Biochemist: The target is a DUF2383 domain-containing protein from Methanosarcina.
Target sequence: MTEDMDRIALEGQIKNIQTLIELDEEDIKGYTEDLATQNITEGPHYDETMEIIREKKIHLGELYKKLEILKDETLSSKERILRSLRVC
The starting nanobody, numbered straight along its chain, is the first template: QVQLQESGGGLVQAGGSLRLSCVASGRTLSRMIPVWFRQAPGKERKFVAAIFLEFIDYAESVKGRFTISRDNAKNTVHLQMNSLKPEDTAVYYCHSERRYYQLKYWGKGTQVTVSS

Predicted starting complex, target first:
């Protein structure tokens, strides 16, 4: 029963991380397309948008590291969850 | 948007204690995954403690000295820090693993300074 609870929590966390990855990827695509369609290549708006993209790419890297841990079949469900929370 | 406000830092002598608080607003803390991180000057941000459902985890360097807890009725997470050492000196950040426009959740944090 405890193993079933741990497995359910693990599956939920994997889905949560996958959703966050999809949202970051969509945001990056959207911001990139916004600059391109408006032919914005410099200035305060460009700089602000590129900083948002940079921050999302950093966060995306962290999410992929978390997902790798969560899918590591050499670890128990509890260990996968706890170790993924250590990624910063 | 979730807002997290850390408090309780300060200057203490080695061996002393501090209790950090993190108050969540905008959303209910019970639906979040609270994590404490700390960052010493010029160093990378490091994991301190997390509470996820019934699971609690600590960095090895703080295990036995620090205790994480949550009070969902008050939307607050605590970090009780005992037997403090100079190497615990850092800015302490409260963080949530649940996303909701949280790319800038690393706010100002709360400074903890432990003098020898």
């Amino acid at each position: 029963m405890t193993e079933d609870m741990d497995r359910i929590a693990l599956e939920g966390q994997i889905k949560n991380i996958q959703t966050l990855i999809e949202l970051d990827e969509e945001d990056i695509k959207g911001y990139t397309e916004d600059l391109a369609t408006q032919n914005i290549t410099e200035g305060p708006h460009y700089d602000e948008t590129m900083e948002i993209i940079r921050e999302k790419k950093i966060h995306l890297g962290e999410l992929y590291k978390k997902l790798e841990i969560l899918k590591d079949e050499t670890l128990s469900s509890k260990e996968r969850i706890l170790r993924s929370l250590r990624v910063c | 948007q979730v807002q997290l406000q850390e408090s309780g830092g300060g200057l203490v002598q080695a061996g002393g204690s501090l209790r950090l608080s993190c108050v969540a607003s905008g959303r209910t803390l019970s639906r979040m995954i609270p994590v404490w991180f700390r960052q010493a000057p010029g160093k990378e941000r490091k994991f301190v403690a997390a509470i996820f459902l019934e699971f609690i985890d600590y960095a090895e360097s703080v295990k036995g000295r620090f205790t994480i807890s949550r009070d969902n009725a008050k939307n607050t997470v605590h970090l009780q820090m005992n037997s403090l050492k100079p190497e615990d000196t850092a800015v302490y950040y409260c963080h949530s693993e649940r996303r909701y426009y949280q790319l800038k959740y690393w706010g100002k944090g709360t400074q903890v300074t432990v003098s020898s």
Every structure and effect we discuss is computed, not measured: a structure prediction model scores the interface of each design, and the scores are compared. First candidate: Q102G+L103A+K104E, all in CDR3. Does it do anything to binding at all?

Structural biologist: Yes, it is predicted to strengthen it, by a large margin, so it becomes the template. The starting nanobody has no reliable predicted placement on the target, so there are no old contacts to compare. In the new model, the backbones of G102 and A103 hydrogen-bond to the target's N16, while E104 lies against L20 and hydrogen-bonds to H59. Swapping a positive side chain for a negative one beside H59 may help, but the three mutations can't be separated.

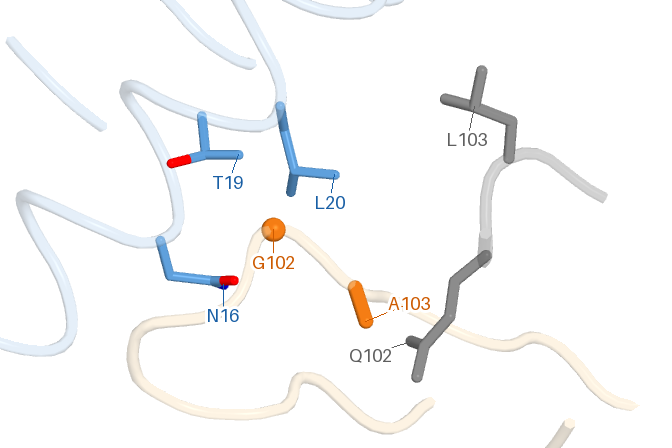
Q102G and L103A in close-up, with the old binder laid onto the new pose: old side chains gray, new ones orange, and target residues N16, T19 and L20 blue. Throughout, dashed lines are the polar contacts of just the one model drawn; a bond that most other predictions lack is treated as absent in the text.

Biochemist: Quick q: does I33E, in CDR1, make the nanobody bind the target better?

Structural biologist: No, predicted binding stays about the same, and the template is unchanged. I33 sits against the target's Q13 and L85; E33 keeps only the L85 contact. The glutamate finds no charged partner, yet little seems to be lost, so this position is probably not a critical one.

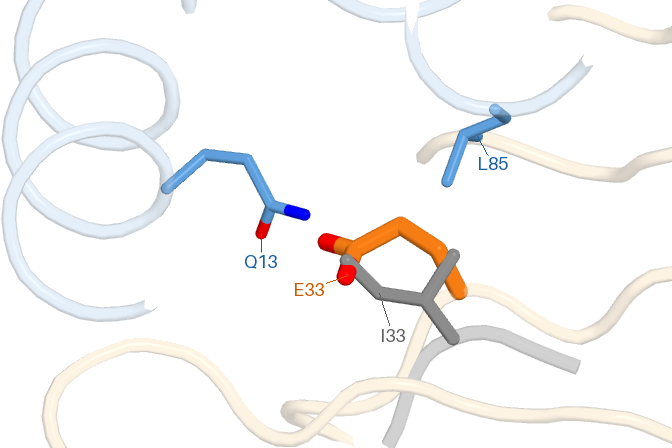
I33E in close-up, with target residues Q13 and L85.

Biochemist: Would D57I+Y100F+Y101S, one mutation in CDR2 and two in CDR3, be a gain or a loss for binding to the target?

Structural biologist: A loss, and a large one by prediction; the template stays. In the template, D57 forms a salt bridge with the target's R86, Y100 pairs backbone to backbone with G12 and also rests on it, and Y101 makes only slight contact with N16 and T19. The candidate has no dependable placement. Isoleucine can't form a salt bridge, which may contribute, but the trio doesn't show which mutation matters most.

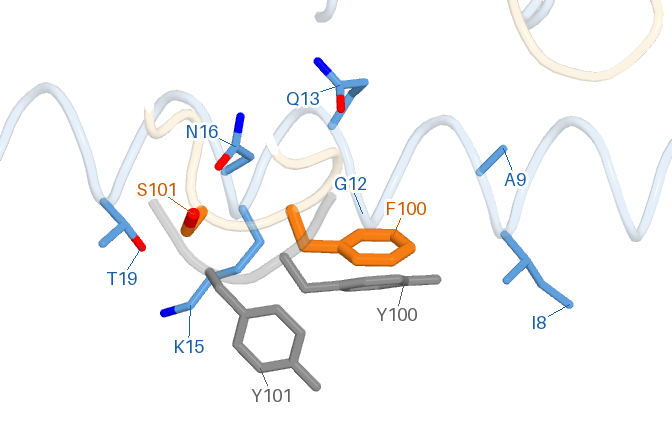
Y100F and Y101S in close-up, the variant laid onto the earlier design's pose, with target residues I8, A9, G12, Q13, K15, N16 and T19.

Biochemist: Can you tell me whether D57E improves or worsens binding to the target? It keeps the negative charge.

Structural biologist: It worsens it, plainly though not drastically, according to the predictions. The template keeps D57. Both D57 and E57 form the salt bridge with the target's R86, so the listed contacts don't explain the drop. Glutamate is one carbon longer, and that extra length may fit less well here.

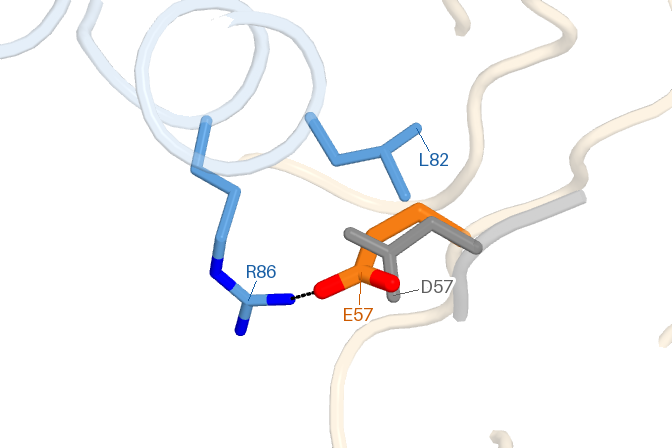
D57E in close-up, with target residues L82 and R86.

Biochemist: Does E104Q, in CDR3, do anything to binding at all?

Structural biologist: Yes, it is predicted to weaken it severely, so E104 stays in the template. E104 touches the target's L20 and hydrogen-bonds to H59, whereas the Q104 candidate has no trustworthy placement. Glutamine is nearly the same size but uncharged, so the negative charge itself is probably what counts.

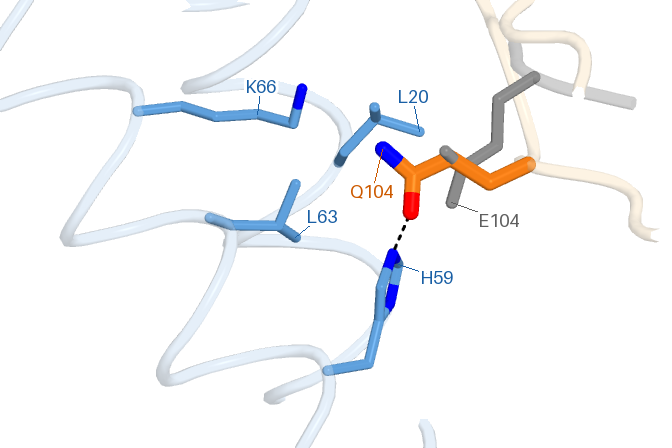
E104Q in close-up, with target residues L20, H59, L63 and K66.

Biochemist: Quick q: does F52P+D57L+Y58H+Y100I make it bind better? That is three mutations in CDR2 and one in CDR3.

Structural biologist: No, it is expected to bind far worse, and the template stands. F52 lies against the target's A9 and I81, D57 bridges to R86, the backbone of Y58 hydrogen-bonds to R86, and Y100 holds G12. No clear binding mode survives. Leucine can't replace the charge of D57, which may be part of it, but the four effects are mixed together.

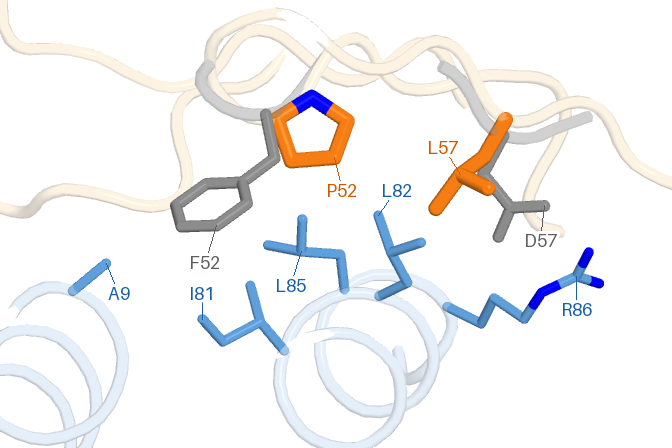
F52P and D57L in close-up, the variant laid onto the earlier design's pose, with target residues A9, I81, L82, L85 and R86.

Biochemist: Would L53F+E97M+Y100L+E104Q be a gain or a loss? L53 is in CDR2, the rest in CDR3.

Structural biologist: A large predicted loss, so nothing carries forward. L53 touches the target's M1, E97 hydrogen-bonds to Q13 and bridges to K66, Y100 holds G12, and E104 contacts L20 and H59. The candidate can't be placed with any certainty. E104Q is already very harmful alone, so it may account for much of this; the other three remain untested singly.

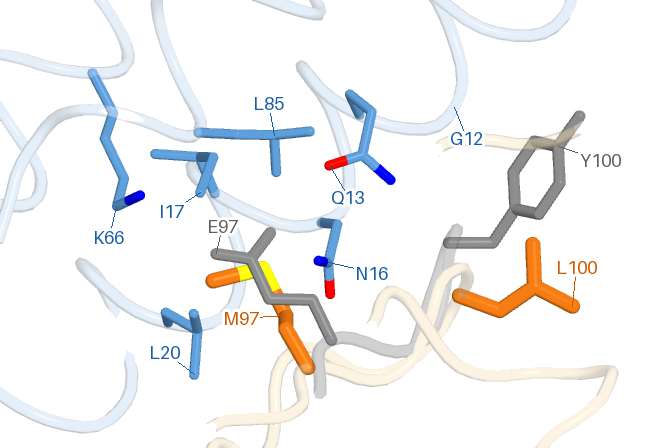
E97M and Y100L in close-up, with target residues G12, Q13, N16, I17, L20, K66 and L85.

Biochemist: Can you tell me whether D57G improves or worsens binding?

Structural biologist: Worsens it, by a wide margin in the predictions; D57 remains. Here the mutation stands alone. The salt bridge from D57 to the target's R86 has no replacement, because glycine has no side chain to carry a charge, and the model no longer settles on a placement. That makes the acid at 57 look important.

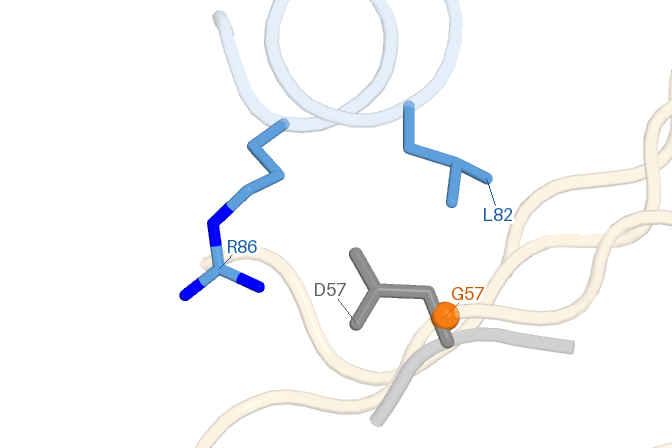
D57G in close-up, with target residues L82 and R86.

Biochemist: Does F52D, in CDR2, do anything to binding?

Structural biologist: Yes, it is predicted to strengthen it clearly, and D52 enters the template. F52 rests on the target's A9 and I81, while D52 only grazes I81. Elsewhere, the R99 side chain now hydrogen-bonds to the backbone of A9 and lies against that residue. Perhaps the smaller, polar aspartate leaves room for R99 to do so.

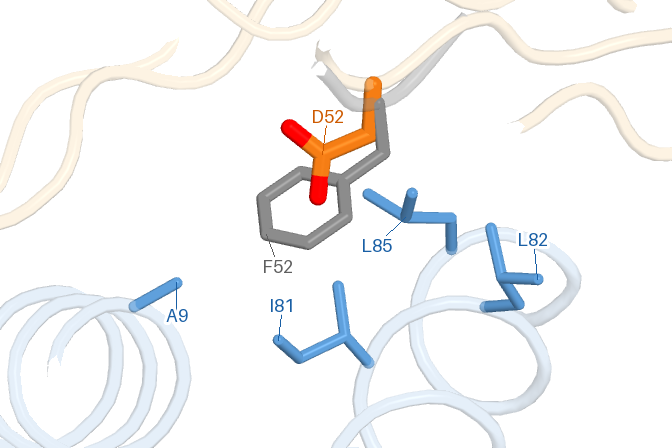
F52D in close-up, with target residues A9, I81, L82 and L85.

Biochemist: Quick q: does L53R, next door in CDR2, make it bind better?

Structural biologist: No, much worse by prediction, so L53 stays. L53 has no steady contact with the target in this template, and the R53 candidate has no credible placement. The contacts therefore give no reason for the loss.

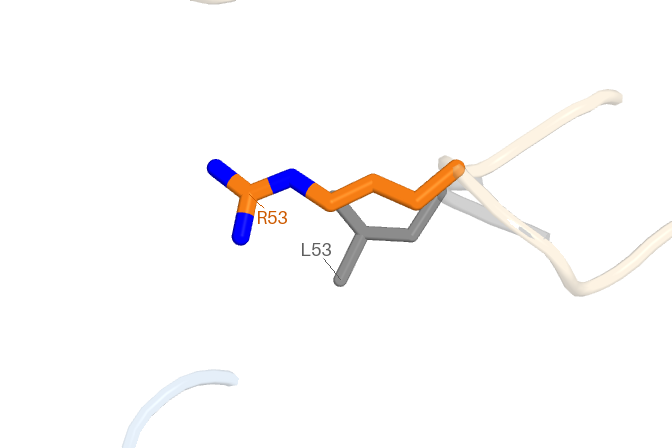
L53R in close-up, the variant laid onto the earlier design's pose, with no target residue close enough to be drawn.

Biochemist: Would F55D, also in CDR2, be a gain or a loss?

Structural biologist: A clear predicted gain, and D55 joins the template. Both F55 and D55 lie against the target's K78 and L82, but D55 adds a salt bridge with K78, a natural match of opposite charges. CDR3 shifts too: R99 gives up its contacts with the A9 backbone and G12, and instead bridges to D6 and hydrogen-bonds to Q13 through its own backbone. Y100 reaches M5, and E97 loses its hydrogen bond to Q13.

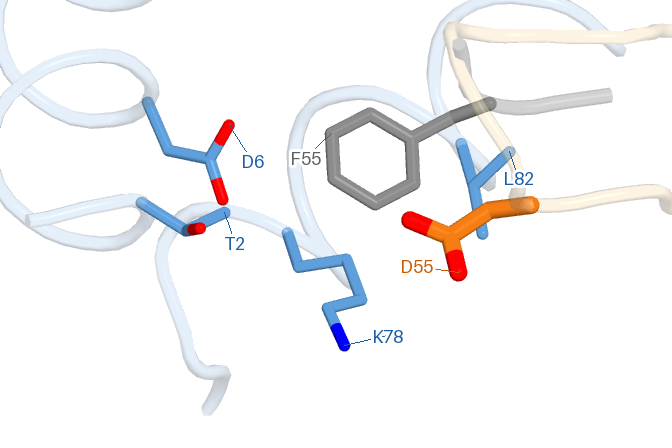
F55D in close-up, with target residues T2, D6, K78 and L82.

Biochemist: Can you tell me whether D52A improves or worsens binding?

Structural biologist: It worsens it greatly in the predictions, so D52 is kept. The residue's own contacts hardly change: D52 lightly touches the target's I81 and L82, and A52 does the same while also reaching L85. The losses lie elsewhere, including R99's salt bridge with D6 and A50's contact with L85. The acid may matter indirectly, by helping to keep the neighboring loops arranged.

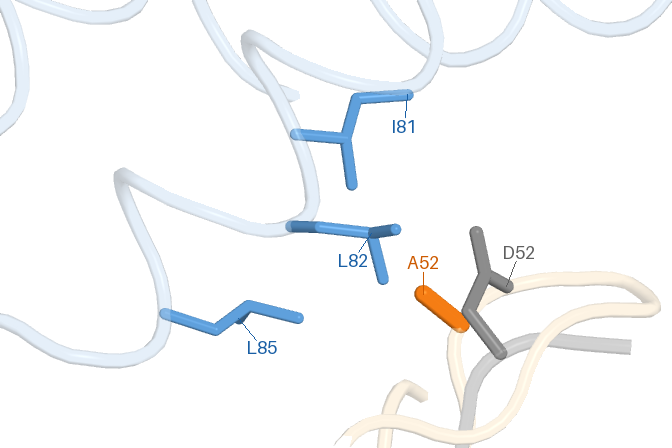
D52A in close-up, with target residues I81, L82 and L85.

Biochemist: Does D55V do anything to binding?

Structural biologist: Yes, it is expected to weaken it severely, and the template holds. V55 still touches the target's K78 and L82, but an uncharged valine can't keep the salt bridge with K78. F47's contact with L85 and Y100's with M5 go as well. Losing the charge is the likeliest cause.

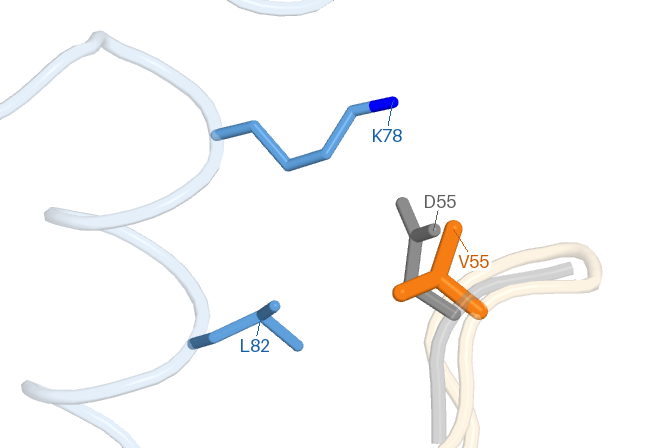
D55V in close-up, with target residues K78 and L82.

Biochemist: Quick q: does D55V+D57E+Y101S+G102K make it bind better?

Structural biologist: No, far worse by prediction, and the template is unchanged. It gives up D55's bridge to the target's K78, D57's bridge to R86 and contact with L82, Y101's light touch on G12 and N16, and G102's backbone hydrogen bond to N16, with no firm placement in return. D55V and D57E each hurt alone, so a loss fits; what Y101S and G102K add is unclear.

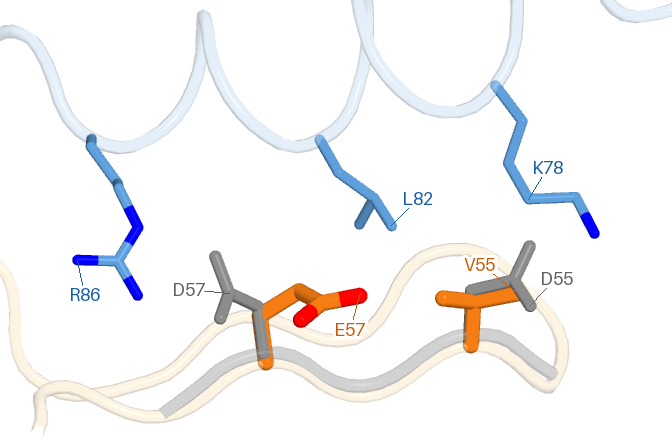
D55V and D57E in close-up, the variant laid onto the earlier design's pose, with target residues K78, L82 and R86.

Biochemist: Would I33V+L53R+E54D+Y101E be a gain or a loss? That spans CDR1, CDR2 and CDR3.

Structural biologist: A clear gain, as modelled, and all four enter the template. V33 keeps the contact with the target's L85, E54 and D54 both lack steady contacts, and E101 still grazes N16. R53 now hydrogen-bonds to the backbone of M5 and bridges to D6, a sensible pairing of opposite charges. In exchange, R99 loses its bridge to D6, and D55 sits uncomfortably near that same acid. L53R alone was very harmful in an earlier template, so its benefit seems to depend on context, and the credit can't be divided.

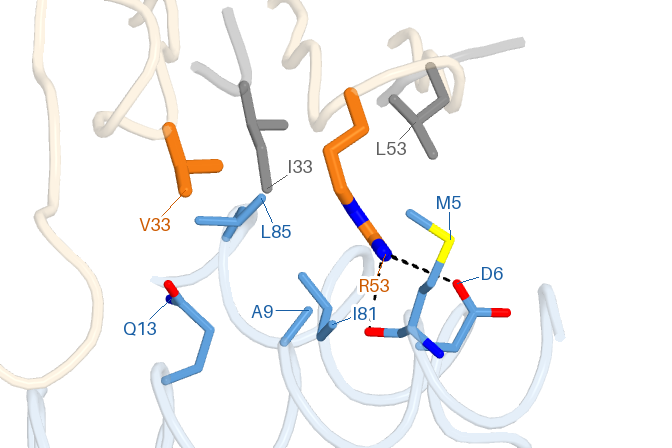
I33V and L53R in close-up, with target residues M5, D6, A9, Q13, I81 and L85.

Biochemist: Can you tell me whether P34F, in CDR1, improves or worsens binding?

Structural biologist: Improves it, clearly, in the predictions, so F34 is carried forward. Neither P34 nor F34 has a steady contact with the target, so the contacts don't explain the gain. An indirect effect on the shape of the loop is possible.

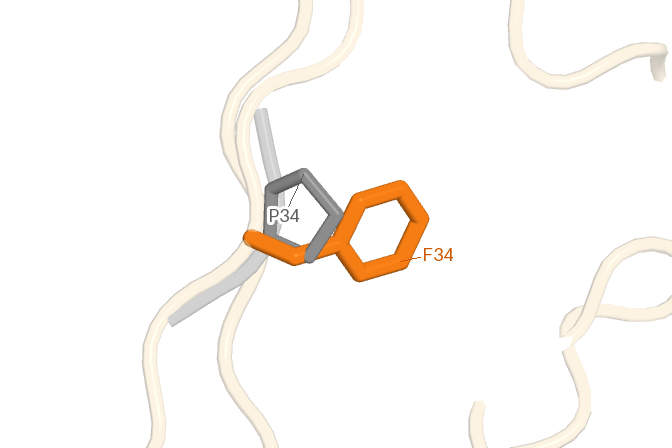
P34F in close-up, with no target residue close enough to be drawn.

Biochemist: Does R99L, in CDR3, do anything to binding?

Structural biologist: Yes, it is predicted to weaken it drastically; R99 stays. The R99 side chain hydrogen-bonds to the backbone of the target's A9 and lies against A9, G12 and Q13. L99 keeps A9 and Q13 and adds I81, but as a purely greasy side chain it can't make that hydrogen bond. Y100 also loses its hydrogen bond to the backbone of I8. A new bridge from R31 to D6 evidently doesn't compensate.

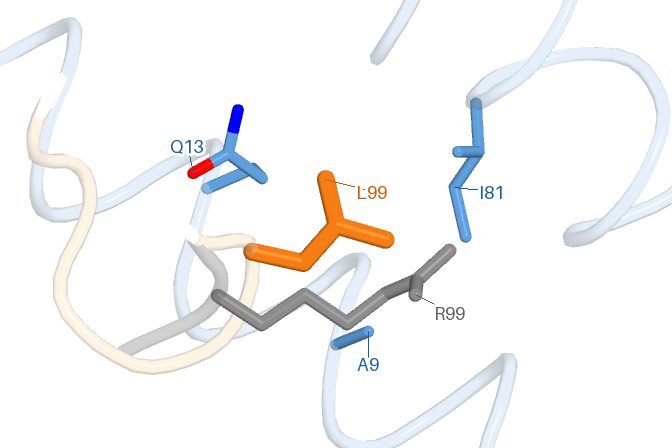
R99L in close-up, the old binder laid onto the new pose, with target residues A9, Q13 and I81.

Biochemist: Quick q: does G102R make it bind better?

Structural biologist: No, it is expected to bind far worse, and G102 remains. The backbone hydrogen bond to the target's N16 persists, and R102 even gains contact with T19, so the contacts don't account for the loss. A long, charged side chain may simply be too bulky here.

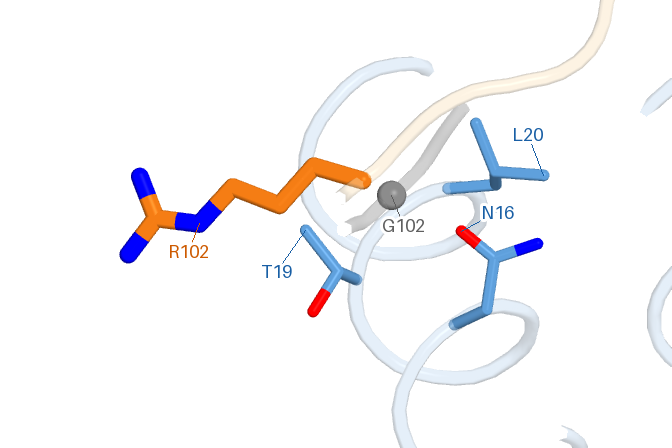
G102R in close-up, with target residues N16, T19 and L20.

Biochemist: So which design ends up best, and what separates it from the start?

Structural biologist: The template with P34F is the overall best, predicted to be far better than the start. It carries I33V, P34F, F52D, L53R, E54D, F55D, Y101E, Q102G, L103A and K104E.
Final sequence: QVQLQESGGGLVQAGGSLRLSCVASGRTLSRMVFVWFRQAPGKERKFVAAIDRDDIDYAESVKGRFTISRDNAKNTVHLQMNSLKPEDTAVYYCHSERRYEGAEYWGKGTQVTVSS

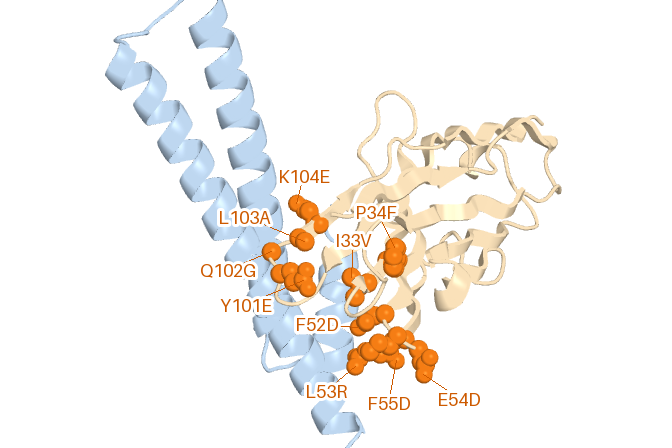
The whole final complex, with the target pale blue, the binder pale orange, and the side chains that differ from the start as orange spheres.

Biochemist: What does this target want from a binder, then?

Structural biologist: The predictions favor acids facing its basic residues. Position 57 wants aspartate for R86: glutamate is worse, and glycine much worse. Position 55 wants aspartate for K78, ahead of phenylalanine and well ahead of valine. Position 104 wants glutamate near H59, not glutamine. Position 52 also favors aspartate over phenylalanine or alanine, though its role looks indirect.

Arginine suits 99, where leucine fails. At 53 it can pair with D6, but it helped only alongside other mutations. Position 102 is best kept as glycine, beside N16. Y100 and E97 make good contacts, but were changed only in groups, so their own weight is unproven. Position 33 is forgiving and needs little more than contact with L85, while phenylalanine at 34 helps for reasons the contacts don't show.

What to avoid is stripping charge from 55, 57, 99 or 104, putting bulk at 102, or assuming that a greasy contact can replace a salt bridge.